The starting design is a 63-residue minibinder that lays two helices against a predicted nucleic acid-binding protein with a PIN domain, from an unclassified Candidatus Kentron. All structures and binding changes here are computed, and none has been checked by measurement.

Target (possibly one domain of the protein): MDVRSFTAGTPFSLRNAVRHAAGEVDAGCGAWKDSNWSTFEGRGLSIRAPDYSQILDMKQRIYIETSIPSSYYTLRADEESRTVMNWTRRWWSETAPNFTLVTGPPVIAELRQGACAAATEQRLSLLNDAELLDTTDHVREVANIYIKKRVMPKDPNGDALHLALASAHRVDVLLTWNCQHLANPNKMEHIRRVNHELGLPMPLLMTPLNYLS

Starting binder: MSKEEKKELLKKIYKFQLAAAEREKEKMLAKGVDPEEAEETYQELKENARDAYEFSLKMIEAA

The predicted pose of the binder on its target:
């Protein structure tokens, strides 16, 4: 995982975020389940909206954040890094085909900052078929709001921008190994509230681990 | 995957994130960031990784 996707130069009150998220722990992975807006348990007439991905004959869109290609082609030899690599590669072979892959300019920029040119080329090649989302003025505005509201670290080109791209482009899933700032259950309620205030959907914030069966 | 297998993967992800936090601190120091600021960032990264681990562990155990 490339730590560059996590940049925290400003002290925050993480104790306040943790206290707030304590009531939302069940909503972390469970929020993914609870975000299914067609849940009725009775046997009566089902009044639920159809699954739009089936109606459009289109796969859900999944934003591939920098840590995914970095882990797929890790340069590290330790057991933990190899385990993350192997699971990332398994997810890619077994689960990625169910999605339309998207990514963004900050992912490309972050991968290009790697020191090994051969690894950079391999990592970028994973994204050859991914749609590149546009960093519009609206996306940049959303990223700045995440920073001002202390949802994300203050780097306007880092995790705030990843989340803003996925949110503003209404992507279904943001896939990452960054459990510190993106796939972090302690932040999910705060992100959800801010996105609601902005009139934006919240992508499912997932790691490849969430797809284990 | 069994609960035990999921927990083992989660532990390895947690250790991976702790190592990544150490590397971020080292990069900050190499760039000349104030050591106290780098240490504060490092502690924040570790705390976030621990919190994410604990929440994910609770979800695995409750399933």
């Amino acid at each position: 995982m490339d730590v560059r996707s996590f940049t925290a130069g400003t002290p925050f009150s993480l104790r306040n975020a943790v206290r707030h998220a304590a009531g939302e722990v069940d909503a972390g992975c469970g929020a993914w389940k609870d975000s299914n807006w067609s849940t009725f348990e009775g046997r009566g007439l089902s009044i639920r909206a159809p699954d739009y991905s089936q109606i459009l004959d289109m796969k859900q869109r999944i934003y591939i954040e920098t840590s995914i290609p970095s882990s797929y082609y890790t340069l590290r030899a330790d057991e933990e890094s190899r385990t993350v690599m192997n699971w990332t590669r398994r997810w890619w072979s077994e689960t990625a085909p169910n999605f339309t892959l998207v990514t963004g300019p900050p992912v490309i920029a972050e991968l290009r900052q790697g020191a090994c040119a051969a690894a950079t080329e391999q990592r970028l090649s994973l994204l050859n078929d991914a749609e590149l989302l546009d960093t519009t003025d609206h996306v940049r505005e959303v990223a700045n709001i995440y920073i001002k509201k202390r949802v994300m670290p203050k780097d306007p080109n880092g995790d705030a921008l990843h989340l803003a791209l996925a949110s503003a482009h209404r992507v279904d899933v943001l896939l990452t190994w960054n459990c510190q700032h993106l796939a972090n259950p302690n932040k999910m309620e705060h992100i959800r509230r801010v996105n609601h205030e902005l009139g934006l959907p919240m992508p499912l914030l997932m790691t490849p681990l969430n797809y284990l069966s | 995957m069994s609960k035990e297998e999921k927990k083992e993967l989660l532990k390895k992800i947690y250790k991976f994130q702790l190592a990544a936090a150490e590397r971020e601190k080292e990069k900050m120091l190499a760039k000349g960031v104030d050591p106290e600021e780098a240490e504060e960032t490092y502690q924040e990264l570790k705390e976030n990784a621990r919190d994410a681990y604990e929440f994910s562990l609770k979800m695995i155990e409750a399933a």

Helix 1 makes most of the contact. The binder's L9, L10 and I13 cover a hydrophobic patch formed by the target's W177, L209 and L212, while its F16 rests on target S81 and V84. Binder K12 and K15 form salt bridges with target E79 and E80. From helix 2, L45 leans on target Q180. Each variant is compared with the reference, meaning the best design so far.

E to D at position 37 and L to R at position 45 are evaluated together, and the predicted call is strongly favorable. Position 37 has no lasting contact either way. R45 keeps the leucine's contact with target Q180 and adds a backbone hydrogen bond, and in the shifted pose binder N48 also bonds to Q180. Polar partners seem to suit this loop, though neither mutation is isolated. This becomes the reference.

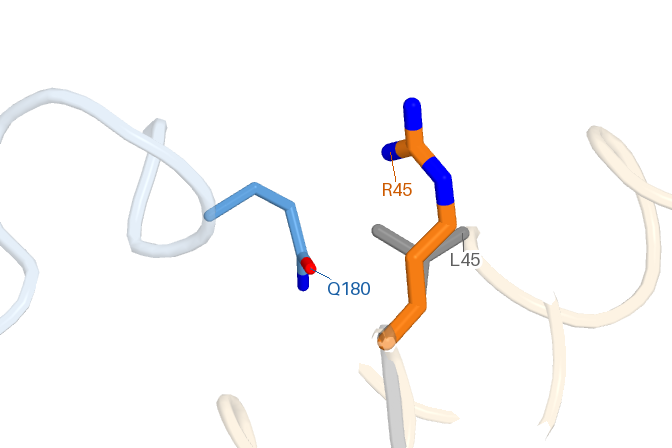
L to R at position 45 by target Q180, the old binder overlaid on the new pose, with the old side chain gray, the new orange and target residues blue. Only one of the repeated predictions is pictured each time, with dashes for its possible hydrogen bonds; a bond that most other predictions lack is treated as absent in the text.

For F to L at position 16, E to M at 39 and E to R at 47, predicted affinity declines sharply. L16 still meets target E80, S81 and V84, but the pose moves and helix 1 loses contacts with target L212, L209 and R76. The smaller side chain may seat the helix less well, since M39 and R47 make no stable contact.

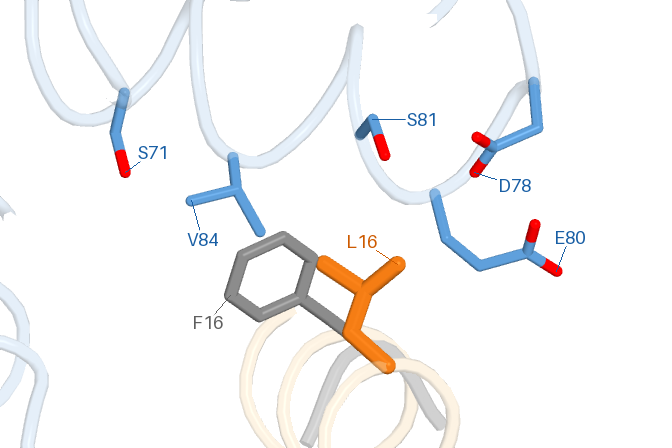
F to L at position 16, near target E80, S81 and V84.

With L to W at position 10, F to H at 16 and F to L at 55, the binder is expected to bind far less tightly. No reliable pose emerges. Histidine puts a polar ring against target V84, tryptophan adds bulk near target L209, and leucine replaces a ring that lay on target P185. Any of these could contribute.

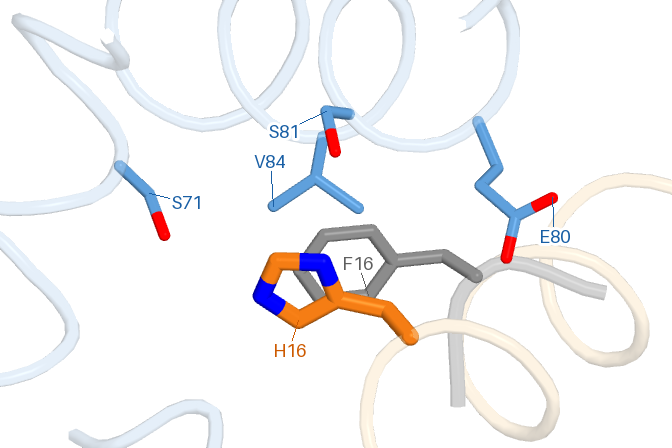
F to H at position 16, near target S71, E80, S81 and V84.

N to D at position 48 gets a favorable predicted call. The asparagine hydrogen-bonded to target Q180. The aspartate nestles against target C179, Q180 and H181, hydrogen-bonds to the backbone and side chain of H181, and forms a salt bridge with target K187. The two side chains are nearly the same size, so the charge is the likely advantage. As the pose adjusts, binder R45 leaves Q180, F16 reaches target W177 and M28 reaches target D155. This is the new reference.

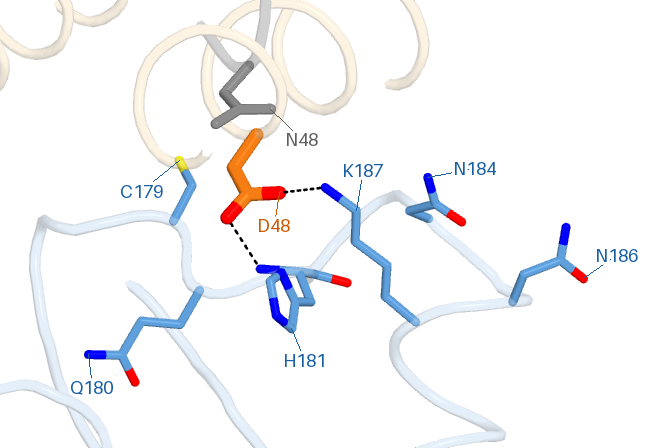
N to D at position 48, among target C179, Q180, H181 and K187.

For L to F at position 9, Q to F at 17 and E to Y at 40, modelled affinity drops steeply, and the binder cannot be placed with confidence. The aromatic replacements would forfeit Q17's hydrogen bond to the backbone of target W177 and E40's salt bridge with target R150, and might crowd target W87 and L209 at position 9.

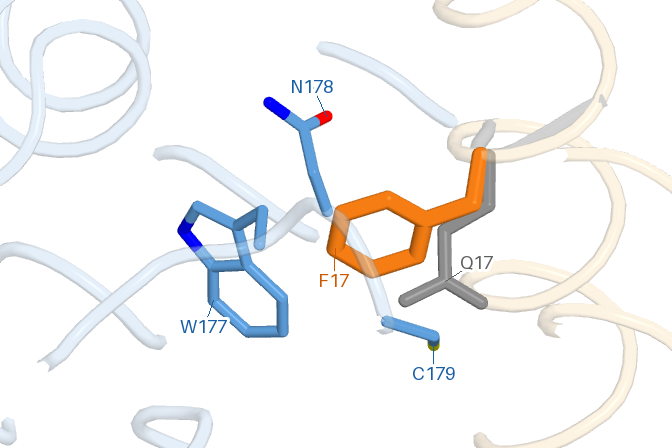
Q to F at position 17, overlaid on the reference pose by target W177, N178 and C179.

With L to R at position 9, R to K at 23 and D to L at 48, much weaker binding is expected, and the pose is uncertain. Arginine brings charge to the greasy patch at target W87 and L209, while leucine cannot reproduce D48's polar bonds. K23 keeps a positive charge where the arginine sat close to target R76.

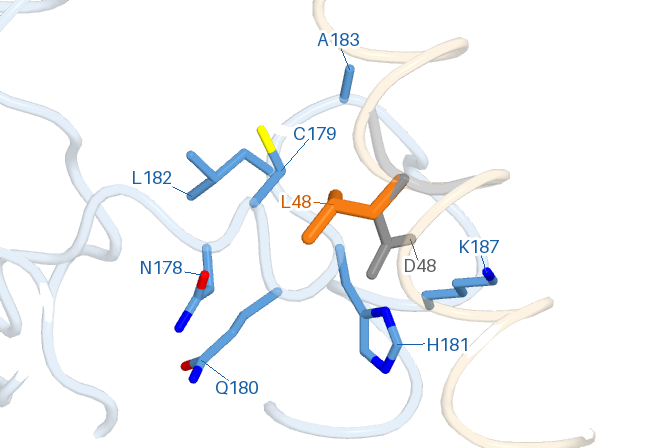
D to L at position 48, overlaid on the reference pose by target Q180, H181 and K187.

K to V at position 46 draws a strongly unfavorable prediction, with no dependable pose. K46 has no persistent target contact, so the contacts do not explain this. Valine's poor helix propensity is one possibility.

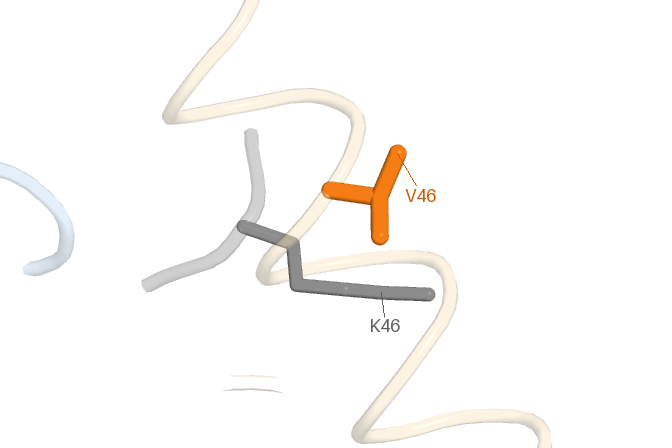
K to V at position 46, with no target residue close enough to draw.

For K to Q at position 15, D to N at 48 and D to N at 51, computed affinity falls a long way. Q15 stays against target E80, but N51 gives up target A183 and only grazes P185 and N186. N48 returns to target Q180, losing H181 and K187. This largely undoes the earlier rearrangement and again points to the charge at 48.

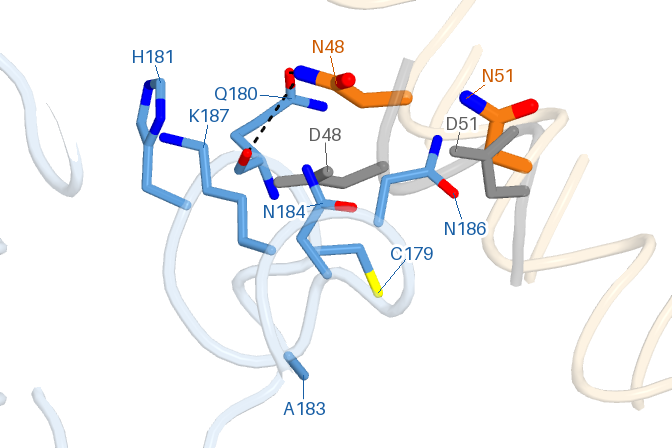
D to N at positions 48 and 51, near target Q180, H181, A183 and K187.

With K to D at position 31, T to W at 41 and E to T at 44, the binder should bind far less tightly, by prediction, and no pose is trustworthy. K31 only brushed target Q113. More likely causes are the loss of E44's salt bridge with target K187 and a bulky tryptophan where threonine met target P153.

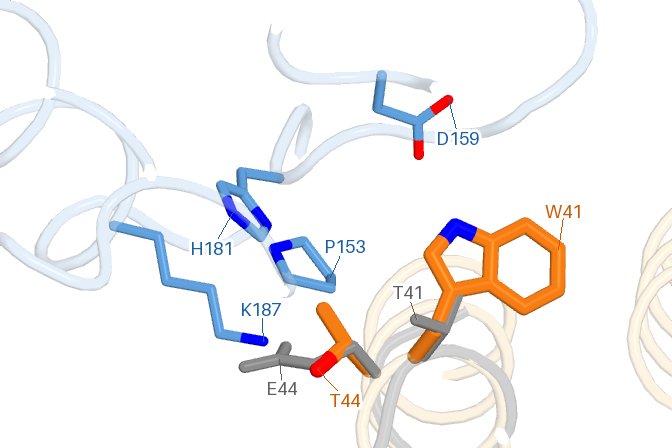
T to W at position 41 and E to T at 44, overlaid on the reference pose by target P153 and K187.

L to A at position 9 with D to F at 48 is predicted to be highly unfavorable. A9 keeps target W87 but no longer reaches L209. F48 lies against target P153, Q180, H181 and K187 without the aspartate's polar bonds, and binder E44 also loses its bridge to K187. New nonpolar contacts elsewhere apparently do not compensate.

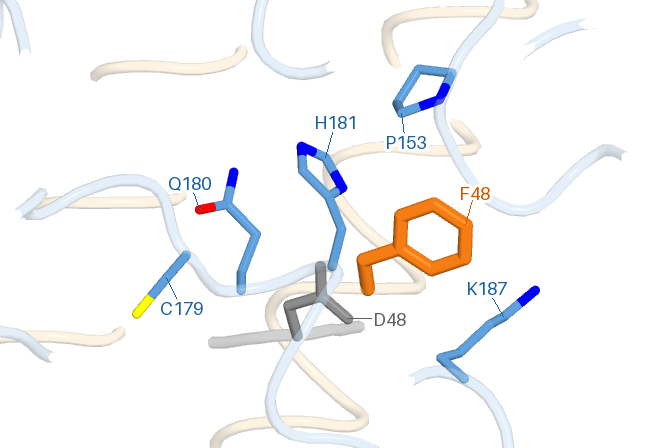
D to F at position 48, among target P153, Q180, H181 and K187.

For F to Y at position 16, R to Q at 45 and D to N at 48, predicted affinity declines greatly. Y16 loses target W177. In the reference, R45 touches target N178 and forms a salt bridge with D159, whereas Q45 merely rests on target Q180. N48 again trades H181 and K187 for Q180, so helix 2 is missing charge pairs at both positions.

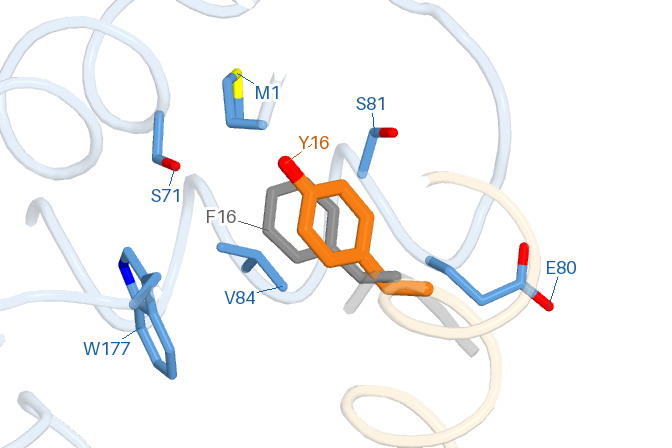
F to Y at position 16, near target E80, S81, V84 and W177.

With E to M at position 47, the binder is expected to bind much less tightly. The glutamate's salt bridge with target K187 disappears, and methionine finds no lasting partner. The pose slips, costing binder D48 a hydrogen bond to target H181 and binder E44 its contact with target P153. This single mutation suggests that E47 helps hold its neighbors in place.

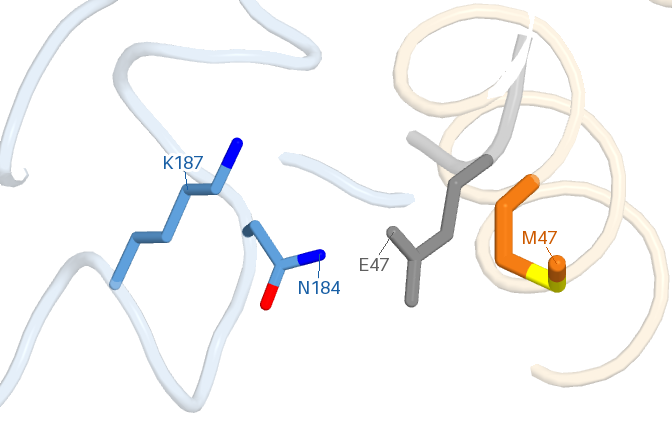
E to M at position 47, near target N184 and K187.

F to V at position 16, R to Q at 45 and E to A at 47 receive a strongly unfavorable computed call, without a credible pose. Valine is probably too short to span target V84 and W177, and the other mutations remove the charges that paired with target D159 and K187.

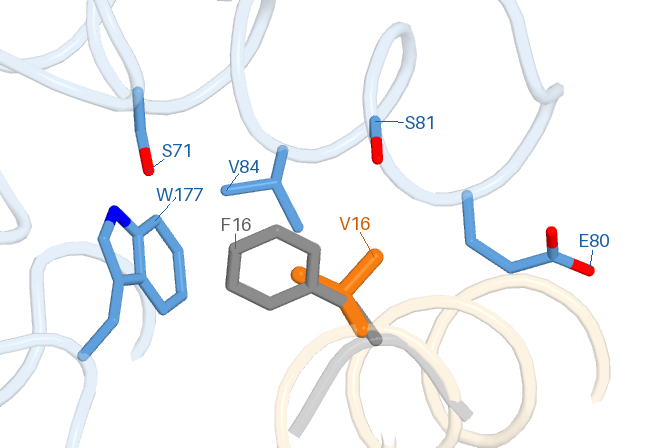
F to V at position 16, overlaid on the reference pose by target S81, V84 and W177.

For K to R at position 15, E to F at 47 and A to H at 49, modelled affinity is far lower and the placement is unresolved. R15 preserves the charge beside target E80. F47 cannot form a salt bridge with target K187, and histidine may be too large where alanine just reached target C179.

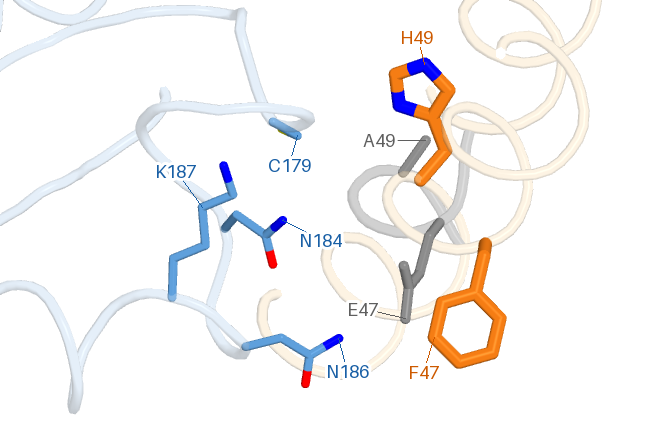
A to H at position 49 and E to F at 47, near target C179 and K187.

With L to N at position 9, R to M at 23 and K to Y at 31, binding is expected to be far weaker. The binder adopts a different pose, with Y31 on target V3. M23 still touches target R76 and removes the clash of like charges. N9 still meets target W87 and L209, but an amide is plausibly a poor match for them.

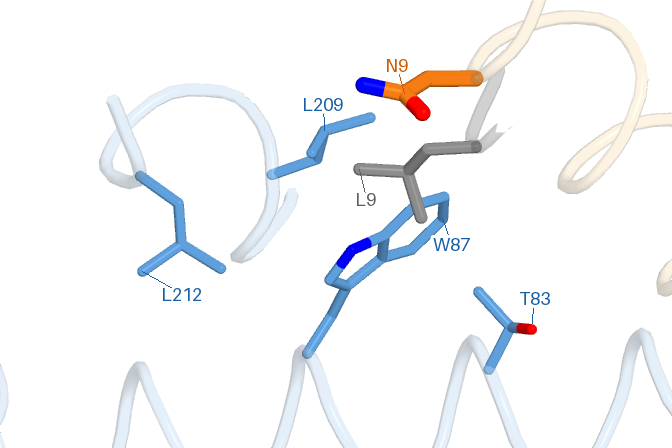
L to N at position 9, near target T83, W87, L209 and L212.

I to V at position 13, T to V at 41 and S to K at 56 earn a favorable predicted call. V13 retains target W177 and L209, and V41 retains target P153, which may prefer a methyl to threonine's hydroxyl. K56 lightly touches target L209 and N210, where serine had no steady partner. The credit cannot be divided, and all three enter the reference.

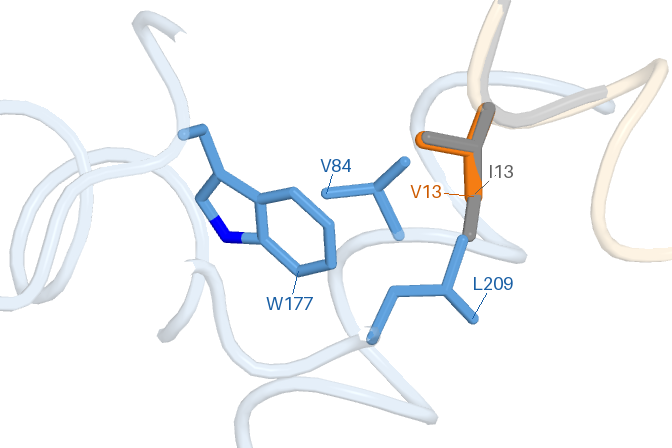
I to V at position 13, near target V84, W177 and L209.

For R to K at position 23, E to Y at 47 and A to V at 52, predicted affinity declines heavily, with no well-defined pose. K23 stays positive, but Y47 lacks the charge for target K187, and valine may crowd target C179 and A183, which alanine skimmed.

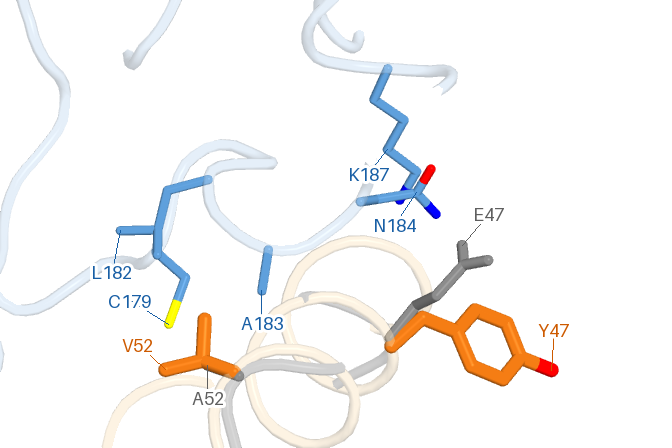
A to V at position 52 and E to Y at 47, overlaid on the reference pose by target C179, A183 and K187.

With A to G at position 19, E to N at 24 and K to R at 27, the binder is expected to bind more tightly. None of these positions holds a stable target contact before or after, so the contacts leave the gain unexplained. All three mutations are kept.

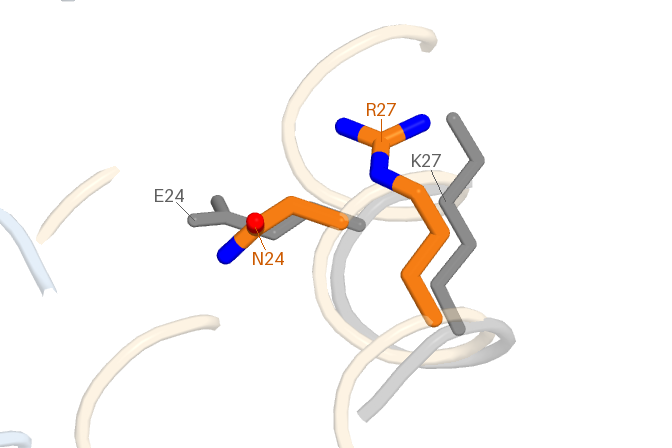
E to N at position 24 and K to R at 27, with no target residue close enough to draw.

That variant is the best overall, with a confidently modelled interface and far better predicted binding than the start. It carries V13, G19, N24, R27, D37, V41, R45, D48 and K56.

Final binder: MSKEEKKELLKKVYKFQLGAAERNKERMLAKGVDPEDAEEVYQERKEDARDAYEFKLKMIEAA

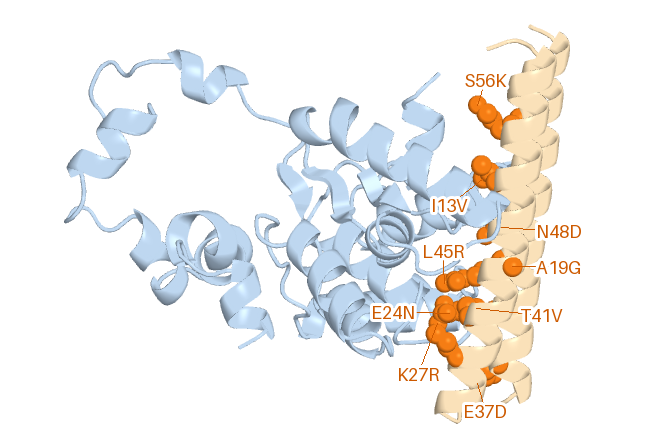
The final complex, with the target pale blue, the binder pale orange and side chains that differ from the start as orange spheres.

On helix 2, the predictions favor acidic side chains at binder positions 44, 47 and 48, gathered around target K187, with D48 also hydrogen-bonding to target H181. The evidence is firmest for 47 and 48, each changed alone. The favored design also has arginine at 45 for target D159, aspartate at 51 for target N184 and a small side chain at 41 against target P153.

On helix 1, they favor aliphatic residues at 9 and 13 against target W87, W177 and L209, and phenylalanine at 16 across target V84 and W177. Around these, K12 and K15 pair with target E79 and E80, and Q17 bonds to the W177 backbone. These preferences are less certain, because those tested were always changed in combination.

Above all, the predictions argue against neutralizing the acidic cluster. More tentatively, they disfavor replacing L9 or F16 and adding bulk at 41, 49 or 52. Valine at 46 is also disfavored, even though that position sits away from the target.